The target is a co-chaperone DjlA N-terminal domain-containing protein from Bacillota, possibly just one domain of it: MFLSQLSEKEKNAFISLSVHVSNSNGIFAEEEKVMIQEYCKEMGIPFFDANNAISMDEVVDVFKASELQIKKIVLLETLGLVYSDGEFDSGEKSFINDYAKKIGLTDADVEKTTVAIKEYLDALKKVTEVIA

The starting binder is a nanobody, numbered sequentially along its chain: QVQLVESGGGLVQAGDSLTLSCAASGRTFSRYAMGWFRQHPGKEREFVASISWDGDSTYYADSVKGRFTISRDDVKNMVYLQMNSLKPEDTAVYYCAARRVLRGWGFLRLIQYWGQGTQVTVSS

This is the structural model for those sequences.
């Protein structure tokens, strides 16, 4: 939704973060490739190899230095990524919670974002059900 | 929505073989990658094996390579885990999982559903 607001450095760090989120819950290599391709398309990156993902420490260094709005956009986008049918995947949610703490977001920031994502995606599900 | 129900767990002896089954409900089962995870007492759930949506790629944790085989039957909506040469350290609750990348309005989504689990106990 809001990933176009990231800098080029932040865009690369975001895809790296998404790779780490995906891998936190097992090896699903084809699904990981599709995710990377879609994010590259959305952010205007011509190519990203999962094997070149920067480390989580490097991801944290990038976003810890980012403006507060960028930290919140990244949190929103990653929580949206792992939301499924009224639930967040517990392993990926735990990973994202640990990440958020490391970059200086509060438990309140995470909870507020979690509630907003649930409400938004549940509303979209209702919209699509109207035309199903 | 996909619902997953595991079966085939039980008590076996070291060296035995066991086949776990996962029945999936849902019209789009063939669009999901499938996986098996396990949880040892007091530990986090760990990855065991996965198979791509089209069946062309499989992945295994190092601890089970050569002993376990994942397969899928898209006609029956079933996923199987064949477990050979079982060891006491394979004792765990085994969970079936379904994963899909979904292009939604606004957000890209990594959808994951979990089964309820089936107990496997390997006695020495």
């Amino acid at each position: 939704m809001f990933l176009s607001q990231l800098s080029e450095k932040e865009k690369n760090a975001f895809i790296s973060l998404s790779v780490h989120v995906s891998n936190s819950n097992g090896i699903f290599a084809e699904e990981e490739k599709v995710m990377i391709q879609e994010y590259c398309k959305e952010m205007g990156i011509p190519f990203f190899d999962a094997n070149n993902a920067i480390s989580m420490d490097e991801v944290v260094d990038v976003f810890k230095a980012s403006e507060l709005q960028i930290k919140k956009i990244v949190l929103l986008e990653t929580l949206g990524l792992v939301y499924s049918d009224g639930e967040f995947d517990s392993g990926e949610k735990s990973f994202i919670n640990d990440y958020a703490k490391k970059i200086g977001l509060t438990d309140a920031d995470v909870e507020k974002t979690t509630v907003a994502i649930k409400e938004y995606l549940d509303a979209l599900k209702k919209v699509t059900e109207v035309i199903a | 929505q996909v619902q997953l129900v595991e079966s085939g767990g039980g008590l076996v002896q070291a060296g035995d073989s066991l086949t776990l089954s996962c029945a999936a409900s849902g019209r789009t089962f063939s669009r999901y990658a499938m996986g098996w995870f396990r949880q040892h007492p007091g530990k986090e759930r760990e990855f065991v094996a996965s198979i791509s949506w089209d069946g062309d790629s499989t992945y295994y944790a190092d601890s089970v390579k050569g002993r376990f085989t994942i397969s899928r039957d898209d006609v029956k909506n079933m996923v199987y885990l064949q477990m050979n040469s079982l060891k006491p350290e394979d004792t765990a609750v085994y969970y079936c999982a379904a994963r899909r990348v979904l292009r939604g309005w606004g957000f890209l989504r990594l959808i994951q559903y979990w089964g309820q689990g089936t107990q496997v106990t390997v006695s020495s």

Its CDR3 loop lays Phe107, Leu108 and Leu110 against the target's helices, while Arg99 and Arg103 pair with target glutamates. CDR1, CDR2 and the framework meet the target's loop from Asn25 to Phe28. All structures and outcomes here are computed predictions, unchecked by experiment.

Does binding get better or worse with valine 101 to phenylalanine and phenylalanine 107 to glycine?

Much worse, the prediction says, with no reliable placement on the target. In CDR3, Val101 rests on the target's Glu31 and Val34, and Phe107 sits among its Met1, Leu76, Ile117 and Tyr120. Glycine probably leaves that hydrophobic pocket empty, though crowding at 101 may contribute.

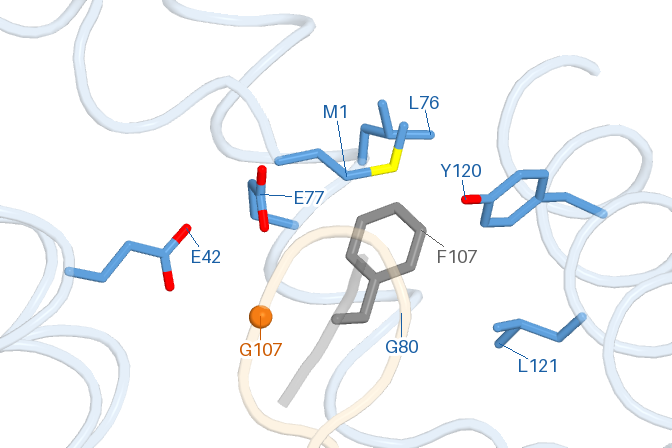
Phenylalanine 107 to glycine, overlaid on the earlier pose near target Met1, Leu76 and Tyr120, with old side chains gray, new ones orange and the target blue. These views use one predicted model apiece and draw its polar contacts as dashes; some don't hold up in repeat predictions, and the text doesn't count them.

Would glycine 104 to aspartate and tryptophan 105 to tyrosine, in CDR3, make a weaker binder?

Stronger, in fact, by prediction, so this becomes the current lead. Tyr105 keeps tryptophan's contact with the target's Leu124, reaches its Thr128 and adds a backbone hydrogen bond to its Tyr120. Asp104 only grazes that leucine. Either mutation could be responsible.

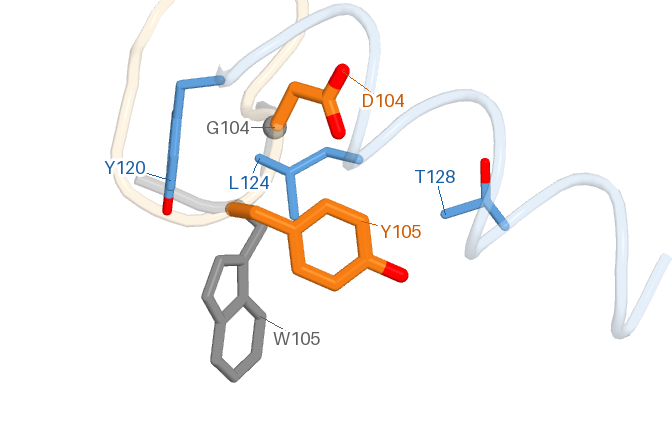
Glycine 104 to aspartate and tryptophan 105 to tyrosine, by target Tyr120, Leu124 and Thr128.

What should we expect from tyrosine 59 to isoleucine and leucine 110 to methionine?

Stronger predicted binding, and both carry forward. In CDR2, Ile59 preserves the contacts with target Ile27 and Ala29. Met110 trades the target's Met35 for Val21 and keeps its backbone bond to Leu81. The binder's Arg99 gains hydrogen bonds to target Ser22, so flexible methionine may help CDR3 settle.

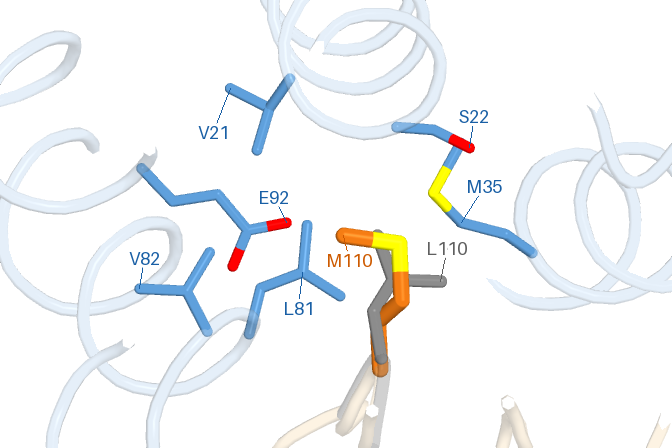
Leucine 110 to methionine, among target Val21, Ser22, Met35 and Leu81.

Do valine 101 to aspartate and arginine 103 to leucine help or hurt?

They are predicted to hurt badly, leaving no credible pose. Leucine cannot reproduce Arg103's salt bridges to the target's Glu38 and Glu42, and aspartate brings negative charge beside its Glu31. Both plausibly clash with this acidic helix's needs.

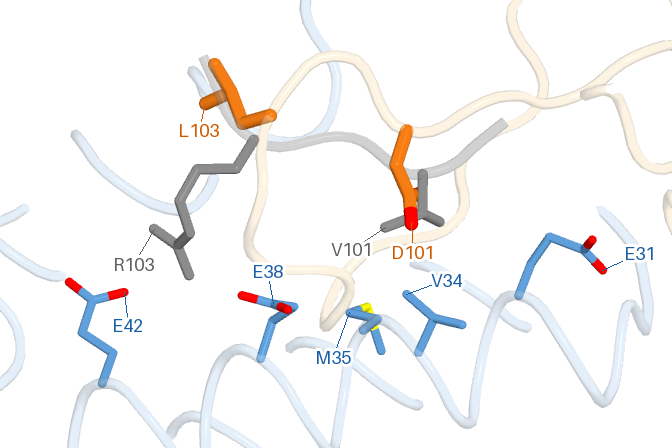
Valine 101 to aspartate and arginine 103 to leucine, overlaid on the earlier pose near target Glu31, Glu38 and Glu42.

Is the binder weaker with serine 50 to lysine and arginine 103 to asparagine?

Yes, far weaker in the model, which cannot place it confidently. CDR2's small Ser50 hydrogen-bonds to the backbone of target Ile27 and lies against Phe28, where lysine may not fit. Position 103 again loses its charge.

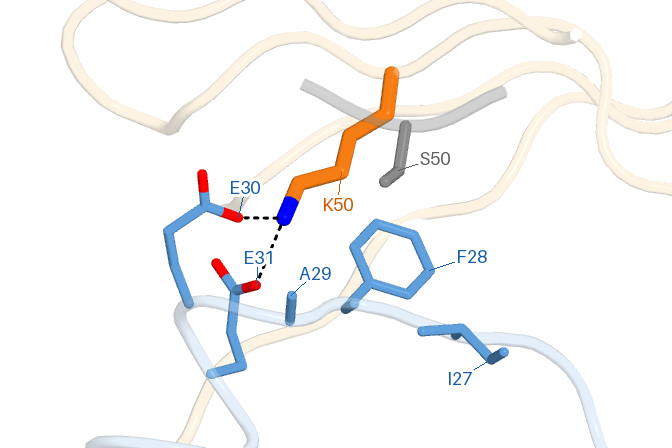
Serine 50 to lysine, near target Ile27 and Phe28.

What might serine 52 to threonine and aspartate 104 to glutamate do to binding?

Weaken it, by prediction. Thr52 in CDR2 sits closer against the target's Glu30, while Glu104 loses aspartate's faint contact with target Leu124. These small shifts do not clearly explain the decline.

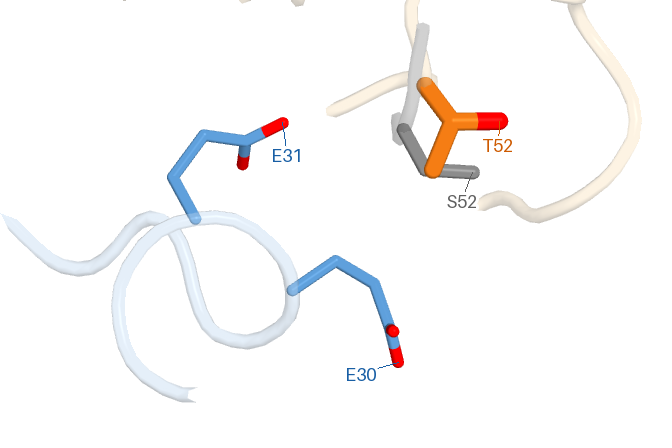
Serine 52 to threonine, beside target Glu30 and Glu31.

Is it better or worse with aspartate 104 to tyrosine and arginine 109 to lysine?

Worse, the model suggests. Tyr104 gains contacts with the target's Leu121, Leu124 and Lys125, but Lys109 loses arginine's hydrogen bonds to the backbone of target Gly80 and Tyr83. Arginine's broad, hydrogen-donating tip may matter more than charge alone.

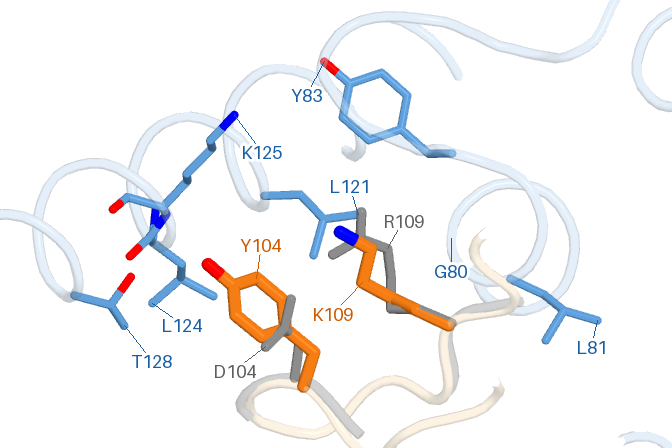
Aspartate 104 to tyrosine and arginine 109 to lysine, near target Gly80, Tyr83 and Leu124.

Do arginine 103 to lysine and phenylalanine 107 to tryptophan weaken binding?

Predicted binding is about equivalent, and the current lead stays. Lys103 keeps the salt bridge to target Glu38 but not Glu42. Trp107 occupies the pocket and hydrogen-bonds to the target's Gly80 backbone, while neighboring CDR3 hydrogen bonds disappear. Gains and losses may cancel.

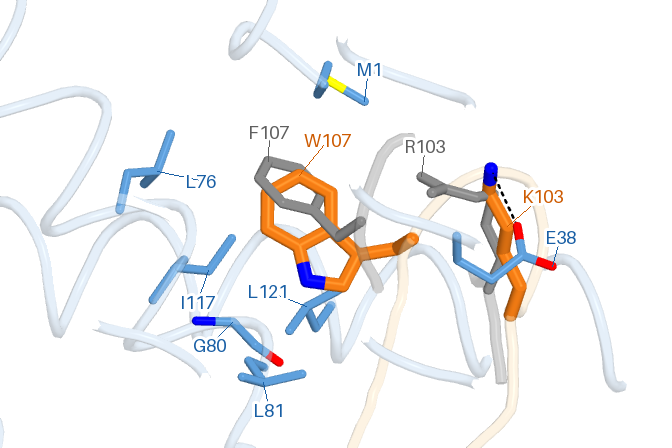
Arginine 103 to lysine and phenylalanine 107 to tryptophan, near target Glu38, Gly80 and Ile117.

What would you expect of glycine 35 to tyrosine and isoleucine 111 to tyrosine?

A large drop in predicted binding. Tyr35 in CDR1 and Tyr111 in CDR3 firm up weak contacts with target Phe28 and Ser84, respectively. Yet the binder's Ala33, Phe37 and Phe47 lose contacts along the target's Asn25–Phe28 loop, suggesting that the added bulk pries it away.

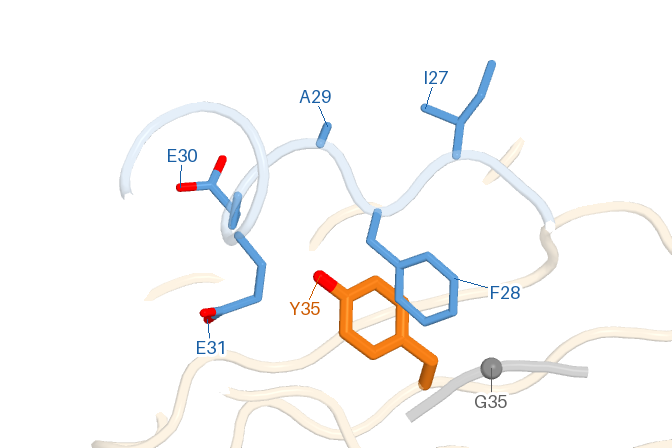
Glycine 35 to tyrosine, by target Ile27 and Phe28.

Which way does binding go with arginine 103 to proline and glutamine 112 to threonine?

Sharply down in the prediction, with no dependable pose. Proline removes the charge facing target Glu38 and Glu42 and constrains CDR3. Threonine may be too short to keep Gln112's hydrogen bond to the target's Asn25 backbone.

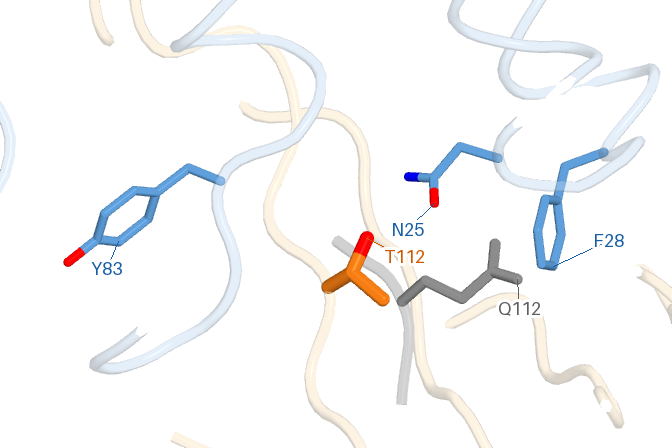
Glutamine 112 to threonine, near target Asn25, Phe28 and Tyr83.

Would arginine 109 to glutamate and isoleucine 111 to valine loosen the hold?

Yes, greatly, according to the model, which settles on no clear arrangement. Glutamate cannot donate Arg109's hydrogen bonds to the target backbone. Ile111 only brushes target Tyr83 and Ser84, so the charge reversal is the likelier cause.

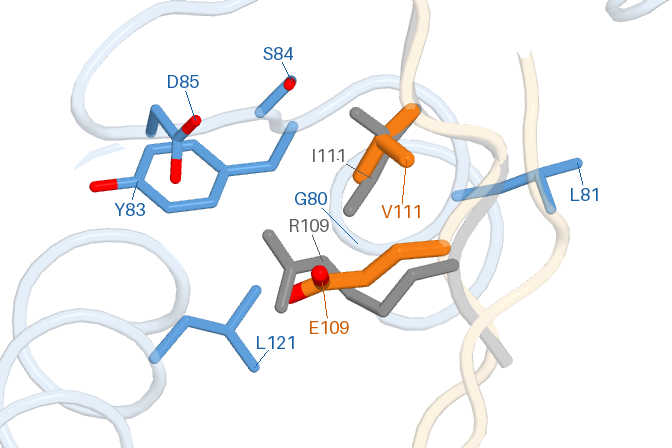
Arginine 109 to glutamate and isoleucine 111 to valine, near target Gly80, Tyr83 and Ser84.

How might serine 50 to histidine and glycine 106 to proline affect binding?

They are expected to weaken it severely, and the pose becomes uncertain. Histidine may crowd target Ile27 and Phe28. Gly106 in CDR3 bonds backbone to backbone with target Met1, and proline, rigid and lacking an amide hydrogen, could disrupt that.

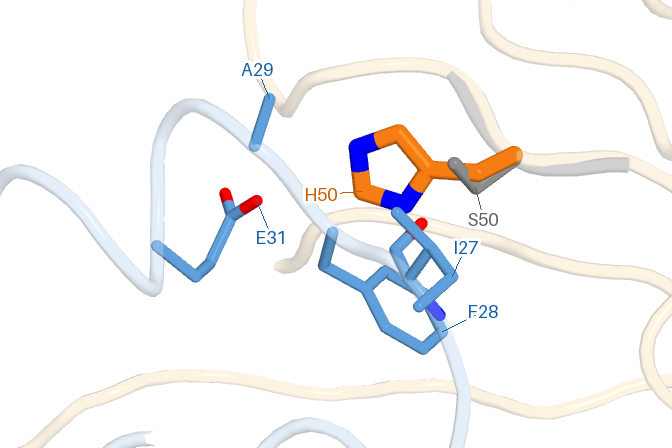
Serine 50 to histidine, overlaid on the earlier pose near target Ile27 and Phe28.

Does binding improve or decline with tyrosine 105 to glycine and tyrosine 113 to arginine?

It is predicted to improve, and this step becomes the current lead. Gly105 gives up contact with target Leu124 but retains the backbone bond to Tyr120, so a ring seems dispensable there. In CDR3, Arg113 replaces a hydrogen bond to target Asp85 with a salt bridge, a plausible source of the gain.

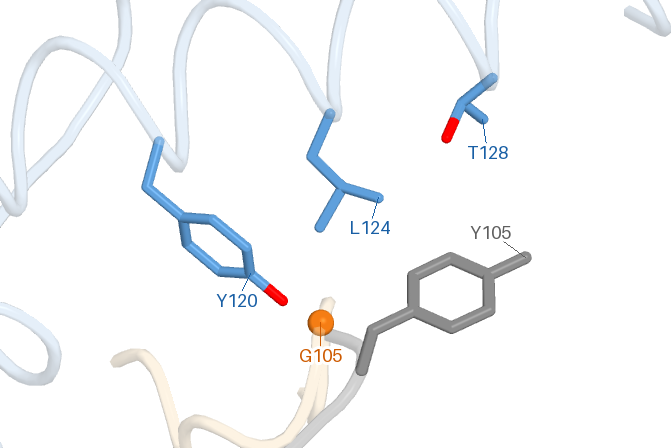
Tyrosine 105 to glycine, by target Tyr120 and Leu124.

Do tryptophan 53 to serine and arginine 113 to asparagine make a weaker binder?

Yes, as modelled. CDR2's position 53 scarcely meets the target either way. Neutral Asn113 hydrogen-bonds to target Asp85 but loses the salt bridge, which again suggests that positive charge helps here.

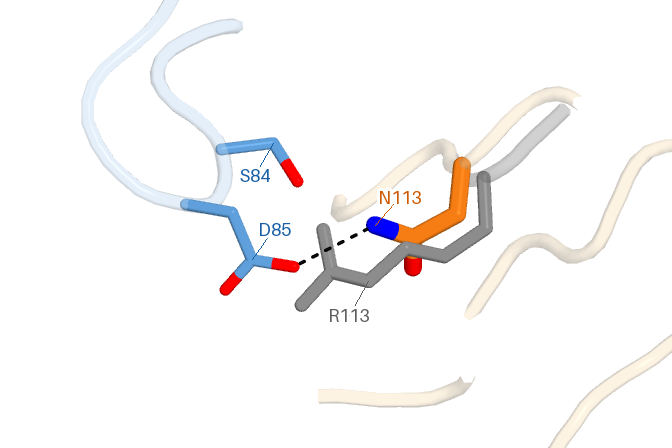
Arginine 113 to asparagine, beside target Ser84 and Asp85.

What is the likely effect of serine 52 to lysine and valine 101 to tyrosine?

Much weaker predicted binding. Lys52 loses serine's contact with target Glu30, and Tyr101 trades target Val34 for Leu81. The binder's Phe37 and Phe47 lose contacts with the target's Asn25–Ile27 stretch, as though the larger side chains displace the nanobody.

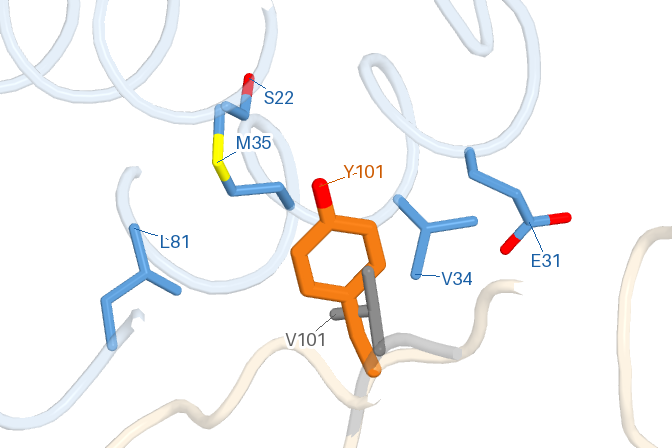
Valine 101 to tyrosine, among target Glu31, Val34, Met35 and Leu81.

Are glycine 106 to serine and arginine 109 to serine a gain or a loss?

A large predicted loss. Ser106 lacks the backbone bond to target Met1. Ser109 still bonds to target Tyr83 but no longer reaches Leu121. The binder's Arg99 also loses its hydrogen bonds to target Ser22 and Asn25, suggesting a wider CDR3 shift.

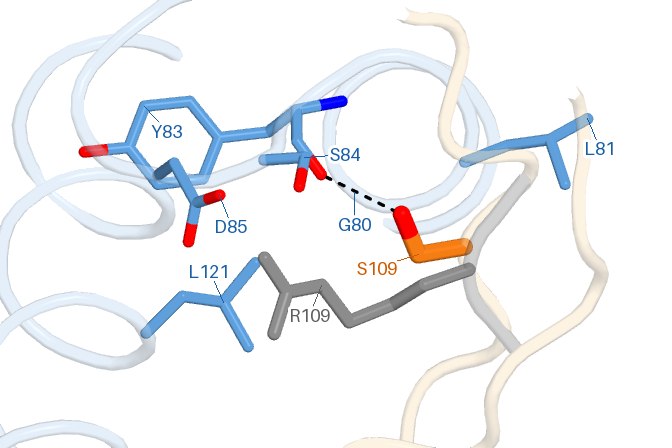
Arginine 109 to serine, near target Tyr83 and Leu121.

Is binding weakened by phenylalanine 107 to valine and leucine 108 to arginine?

Yes, markedly, in the prediction. Smaller Val107 no longer reaches the target's Leu76, Glu77 or Ile117. Arg108 leaves target Met35 and pairs with Glu38 and Glu42, while the binder's Arg103 loses Glu38. The arginines may compete, and the pocket appears underfilled.

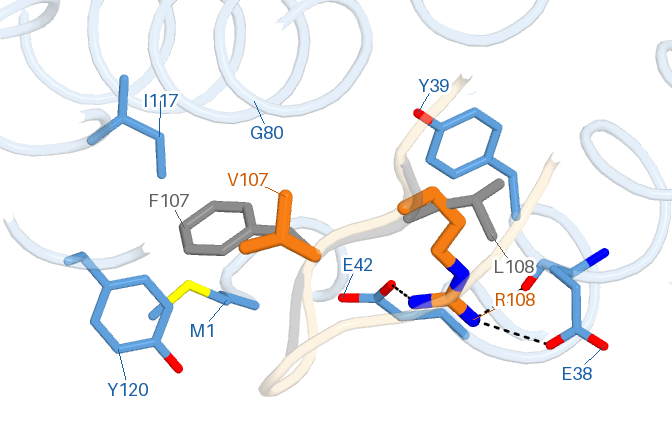
Phenylalanine 107 to valine and leucine 108 to arginine, near target Glu38, Glu42 and Ile117.

The best design overall carries Ile59, Asp104, Gly105, Met110 and Arg113, and is predicted to bind far better than the start, with a confidently modelled interface: QVQLVESGGGLVQAGDSLTLSCAASGRTFSRYAMGWFRQHPGKEREFVASISWDGDSTIYADSVKGRFTISRDDVKNMVYLQMNSLKPEDTAVYYCAARRVLRDGGFLRMIQRWGQGTQVTVSS

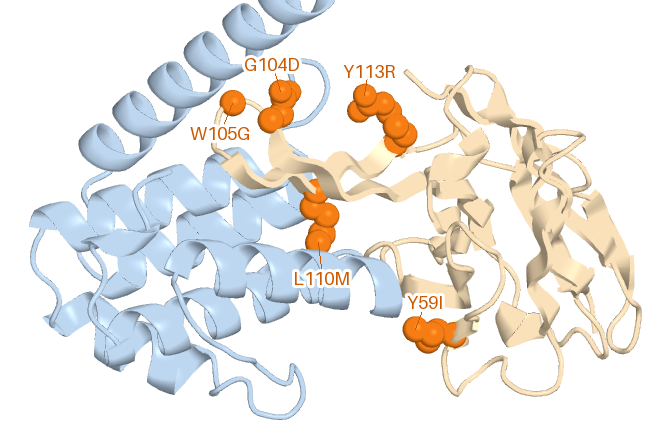
The final complex, target pale blue and binder pale orange, with side chains changed from the start as orange spheres.

What does this target want from a binder?

Since the mutations come in pairs, individual preferences are inferences. The predictions favor a large aromatic at binder position 107, with hydrophobic Val101, Leu108 and Met110 against the target's helices. They favor positive charge facing its acidic residues: Arg99 at Glu92, arginine or perhaps lysine 103 at Glu38, and Arg113 at Asp85. Arginine also suits binder position 109, where it bonds to the target backbone, and glycine suits 106. Binder positions 35, 50 and 52 appear best kept small, letting Phe37, Phe47 and Ile59 hold the target's Asn25–Ala29 stretch. The predictions disfavor shrinking 107, neutralizing 103, putting a ring or an acid at 101, and adding bulk that gains local contacts at the expense of established ones.